The target is a dTTP/UTP pyrophosphatase from Chlamydiales: MQSKPFILGSSSPRRKEILSQFNLSFTCLSPDFDEDSITFKNCPENYVKAIALGKAKSIQKNKKKSIIIASDTTVYFRKKVFSKPKNKEQACSFLRTLSGKWHRVYSSVTCFNGKRFYTFCEETKVLFNDLSEKQIQFYVENFNCLDKAGAYMAQLPGAIIVKKIDGCFYNVMGLPINTLDKALKKAGISLWSA

The starting design is a 92-residue minibinder: GMSPAERELTRRANAEGRKLLKMIQFWARKMRENAATASPEEMDGWAREQNKYLQQFFALMGMGRLSGELKQQTLDAMVMSHEAMKENERRQ

This is the structural model for those sequences.
């Protein structure tokens, strides 16, 4: 078994859990990158790609020869990005805004292969059920929404508010599998290695 | 549309989901109807029973075939039991 080791530059339990389903050698480090330093300028793809790149660079400073994978995820609706809500009231506002409507989730993956950075992005469309105010308040009170873009989780049980997904489920969870495979290949790593 | 085989899989999943929903709703109503008078231990026991069916529903939901309406009804039952637990706590 000859998977090259790499660093997952993420503190997300969801991303670690997804990667752990594959036969890969990796360790996790938390990136030291100020995401607020990247301003949204009407392009969710460029926005989320810039953040993933920034995260990878923050780790690369102290791990100059290591293979590094970093990722970022944002929710986009009607010309706005929906980052992590600052509090429960904002989380309710996000869910109320997205209720009954299609929105888009963008996840990016940056690979540093020991020499160069490569950054990819994937879009997935998500439709929410029509949500009552009681359902919104229940959701925010009973799920940990404050650490998630758009104030929701696509994994069970939080997926109960999602009516339909058009695209990659793992993109919505924050680590798109096909895009990850493309990124890892830049470092000579296959998702499907034995 | 869906192929006949896919339609049948979806029909079976939703039929099973509706059976689970009936049990989830039963326990939610039990909790609501008794919230004012039940002990915390009784409420916890009923919540644990509901959770057995919720876990099966969530596993079934993971197959991606359940209707939005069925998921909505299940979320309503979860809200009902949550509100019942809050009412019971206030009375302690």

The site spans target residues 129 to 142 and 156 to 163, so any lower number here belongs to the binder. The binder's second helix meets a nonpolar patch formed by L156, P157, A159 and I160. Its third helix crosses I160 and F138, alongside polar K134, Q135 and E141. All structures and binding outcomes here are computed predictions, not measurements.

Does the mutant with D to F at position 76 bind the target more tightly than the starting design?

Result: No; predicted binding is weaker. D76 hydrogen-bonds to the target's Q135, which phenylalanine only grazes, so the loss of a polar partner is the likely cost. The starting design remains the parent sequence, which changes only when a mutant beats it.

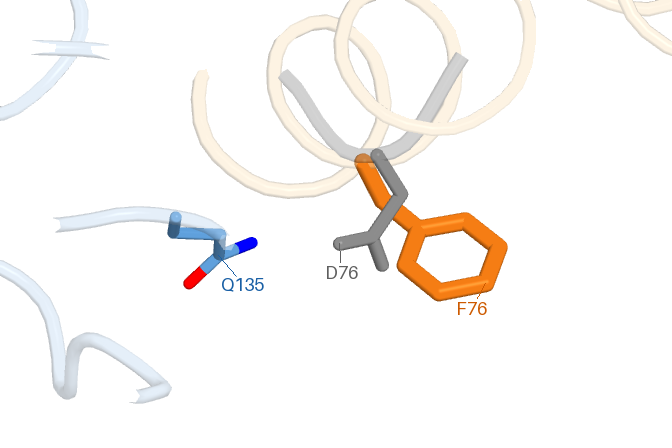
D to F at position 76 beside target Q135, with the old side chain gray, the new one orange and the target blue. Dashes in these pictures mark polar contacts in a single prediction; the text goes by what most predictions agree on, which may be fewer bonds.

Is the mutant with K to P at position 86 a stronger binder?

Result: No, it is predicted to bind about as well. Lysine just brushes the target's E141, and proline makes no lasting contact. The binder's H82 also loses its hydrogen bond to E141, apparently at little cost.

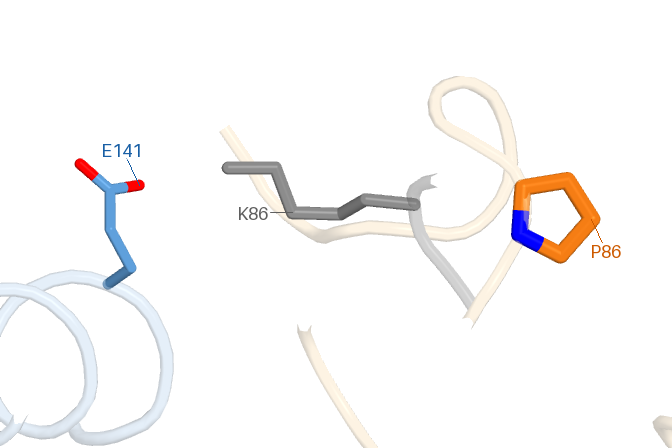
K to P at position 86, near target E141.

Does binding get worse or better with Q to L at position 72 and E to D at position 83?

Result: Most likely neither, by the prediction. Leucine trades glutamine's hydrogen bonds to Q135 and the D130 backbone for packing against N129. The shorter D83 stops resting against K134 but keeps the salt bridge.

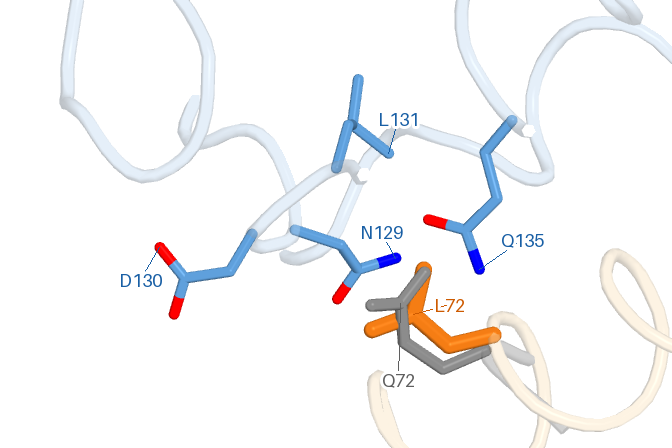
Q to L at position 72, with target N129, D130, L131 and Q135.

Does pairing Q to L at position 72 with V to S at position 79 give tighter binding than the parent sequence?

Result: No; computed binding is far weaker. The mutant cannot be placed reliably on the target. Since L72 was tolerated alongside D83, suspicion falls on small, polar serine replacing a valine that nestles against K134, Q135 and F138.

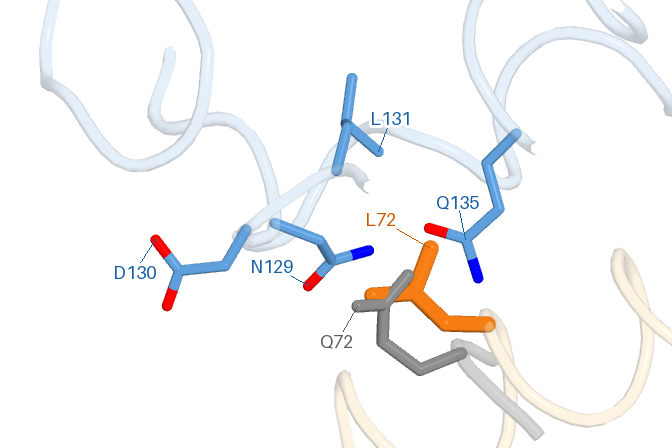
Q to L at position 72, among target N129, D130, L131 and Q135.

Does K to Q at position 19 make a stronger binder?

Result: No, modelled binding is about the same. This position lies in the first helix, where neither side chain keeps contact with the target.

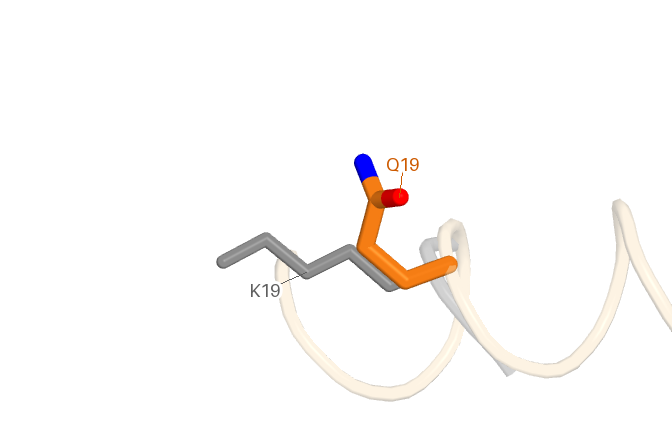
K to Q at position 19, with no target residue close enough to draw.

Is binding worse or better with K to R at position 71 and L to I at position 75?

Result: Much worse, the prediction says. In the parent sequence, K71 hydrogen-bonds to the V162 backbone and L75 fits against Q135, F138 and I160. The mutant has no dependable bound arrangement. Both substitutions preserve chemical character, suggesting that shape matters, though either could be responsible.

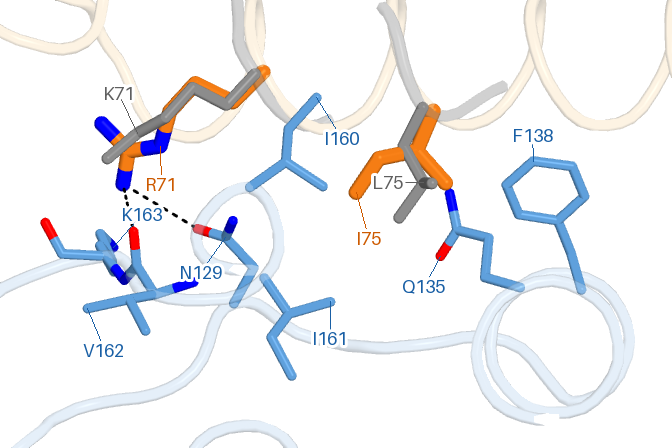
K to R at position 71 and L to I at position 75, near target Q135, F138, I160 and V162.

Does the mutant with V to A at position 79 bind more tightly than the parent sequence?

Result: No; predicted binding is far weaker. No convincing complex forms. Alanine lacks valine's branching methyl groups, probably leaving a gap against K134, Q135 and F138.

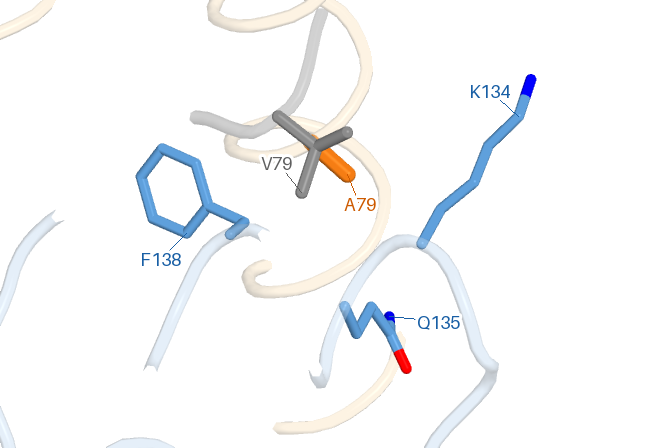
V to A at position 79, with target K134, Q135 and F138.

Is the mutant with V to T at position 79 a stronger binder?

Result: No, it is expected to be much weaker. Its placement is uncertain too. Threonine has nearly valine's shape but swaps a methyl for a hydroxyl, suggesting that this spot beside F138 needs nonpolar surface as well as bulk.

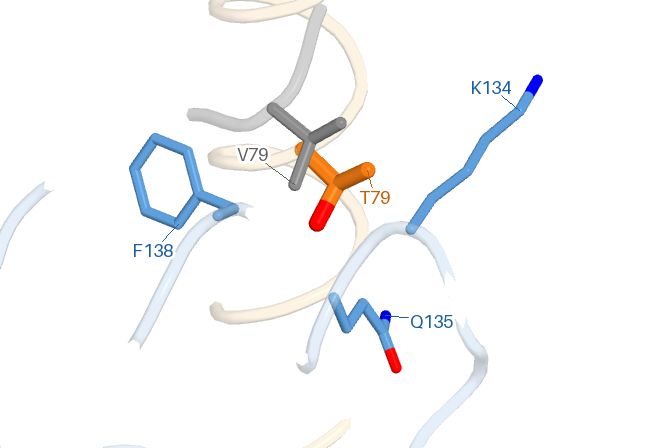
V to T at position 79, with target K134, Q135 and F138.

Does binding get worse or better with M to L at position 61 and H to W at position 82?

Result: Better, according to the prediction. Leucine keeps methionine's contacts with L156, A159 and I160. Histidine touched F138 and hydrogen-bonded to E141, whereas the broader tryptophan lies across Q137, F138 and E141. This mutant alone cannot apportion the credit. Both substitutions enter the parent sequence.

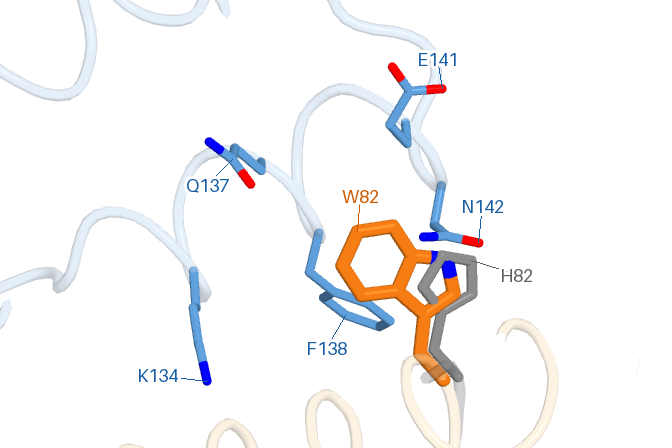
H to W at position 82, near target Q137, F138 and E141.

Do L to Y at position 61 and G to K at position 68 give tighter binding than the new parent sequence?

Result: No; modelled binding is far weaker. No trustworthy complex emerges. L61 sits on the nonpolar patch, while G68 skims N129 and K163, so a bulkier side chain at either position might crowd the target.

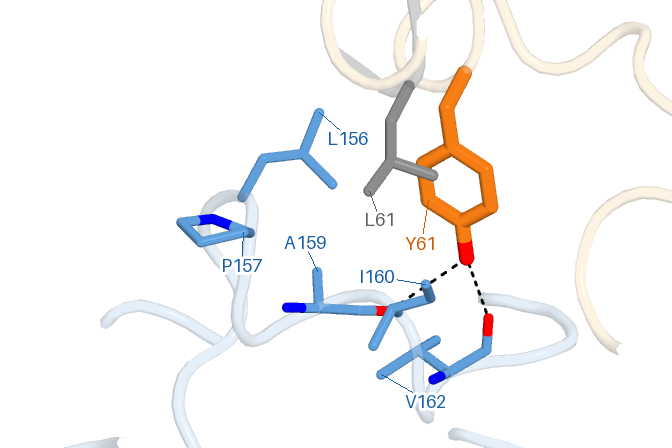
L to Y at position 61, near target L156, P157, A159 and I160.

Does W to Y at position 82 make a stronger binder?

Result: No, a weaker one is predicted. Tyrosine keeps F138 and reaches N142 but gives up Q137 and E141, perhaps because a single ring cannot span the same surface.

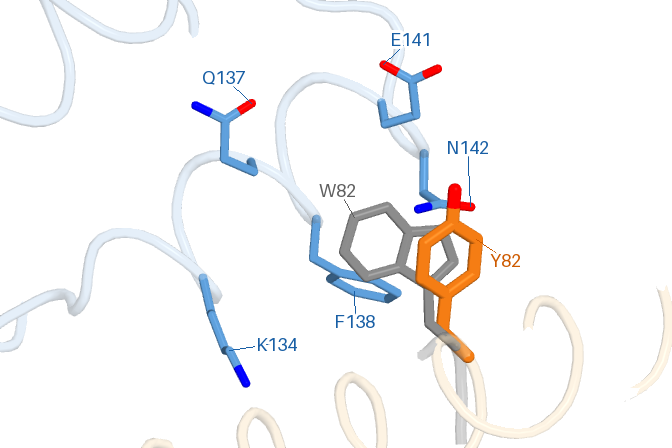
W to Y at position 82, near target Q137, F138, E141 and N142.

Is binding worse or better with V to A at position 79 and W to F at position 82?

Result: Far worse, as computed. Both side chains touching F138 shrink, and the binder finds no reliable seat. Alanine at 79 was already damaging alone, so this says little about phenylalanine.

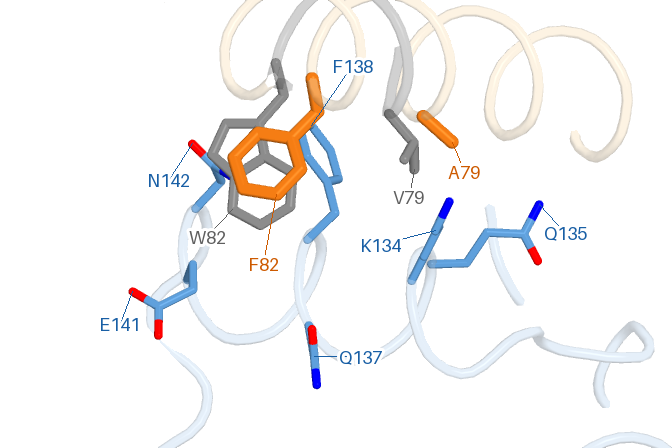
V to A at position 79 and W to F at position 82, near target K134, Q135, F138 and E141.

Does the mutant with only W to F at position 82 bind more tightly than the parent sequence?

Result: No; predicted binding is far weaker. Like tyrosine, phenylalanine touches F138 and N142 and loses Q137 and E141. The binder's V79 also slips off K134. A ring with no polar group may suit this partly polar edge especially poorly.

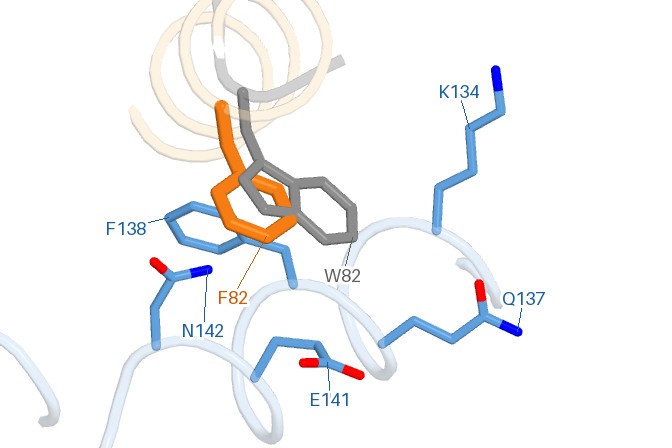
W to F at position 82, near target K134, Q137, F138, E141 and N142.

Is the mutant with F to L at position 58 and W to Y at position 82 a stronger binder?

Result: No, it is expected to be far weaker. Its bound position is unresolved. Tyrosine alone cost less, which suggests that the F58 ring resting on the target's P157 also contributes.

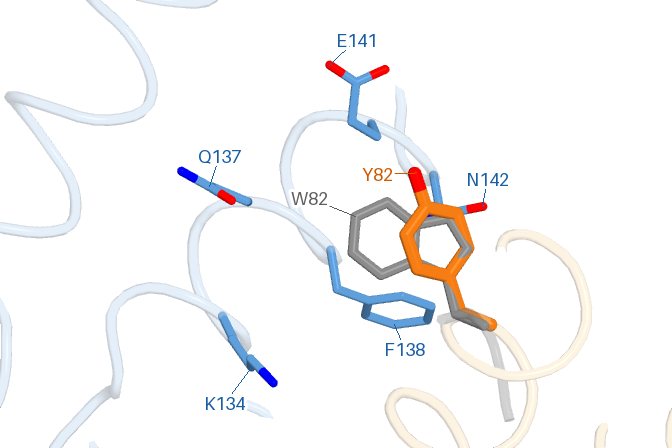
W to Y at position 82, beside target Q137, F138, E141 and N142.

Does binding get worse or better with L to M at position 61?

Result: Better, by the prediction. Methionine keeps L156, A159 and I160 and adds P157, plausibly because its flexible, unbranched chain follows the patch more closely. M61 returns to the parent sequence, which now differs from the start only by W82, so tryptophan accounts for the earlier gain.

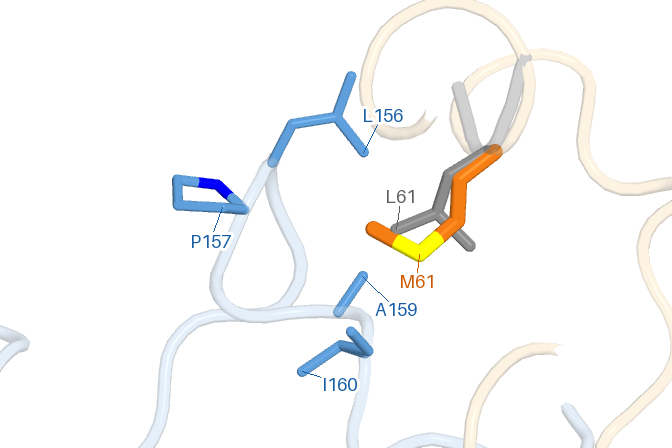
L to M at position 61, with target L156, P157, A159 and I160.

Does the mutant with Q to N at position 72 bind more tightly than the parent sequence?

Result: Yes, it is predicted to bind far more tightly. In this parent sequence, Q72 hydrogen-bonds only to the D130 backbone. Asparagine keeps that bond, leans on N129 and hydrogen-bonds to Q135, including through backbone. The binder's G68 also gains a backbone hydrogen bond to N129. The shorter amide may let the helix settle closer, and it is kept.

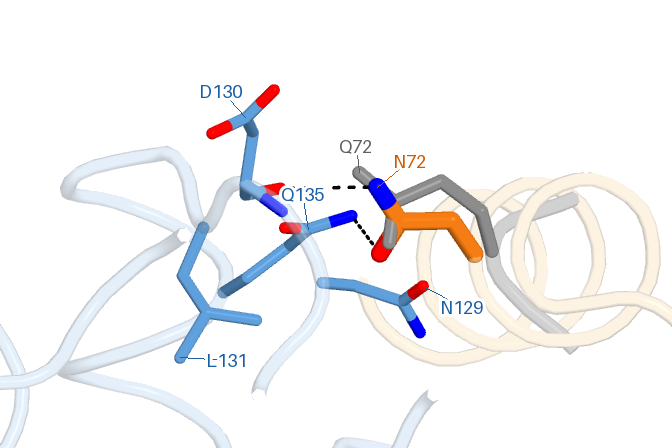
Q to N at position 72, with target N129, D130, L131 and Q135.

The best design carries Q to N at position 72 and H to W at position 82, and is predicted to bind far better than the start, with a confidently modelled interface: GMSPAERELTRRANAEGRKLLKMIQFWARKMRENAATASPEEMDGWAREQNKYLQQFFALMGMGRLSGELKNQTLDAMVMSWEAMKENERRQ

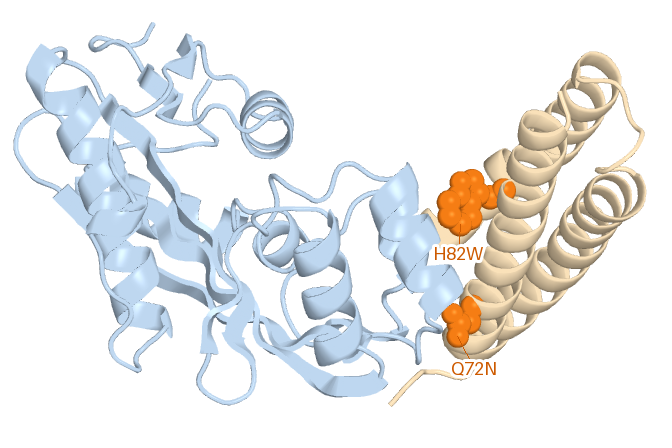
The final complex, with the target pale blue, the binder pale orange and the substituted N72 and W82 as orange spheres.

So what does this target want? The predictions favor a closely fitted nonpolar center on its F138 and I160, covered by the binder's T74, L75, M78 and V79. Valine at 79 looks especially important, as both smaller and more polar replacements fare badly. On either side, they favor broad tryptophan at 82 over tyrosine, phenylalanine or histidine, and flexible methionine at 61 over leucine, probably helped by the F58 ring.

At the polar rim, they favor asparagine's short amide at 72 beside N129, D130 and Q135, and hydrogen-bonding aspartate over phenylalanine at 76. Either acid at 83 can pair with K134, while the substitutions tried at 19 and 86 matter little. They argue against combining R71 with I75, or Y61 with K68, though which member of each pair does the damage remains open.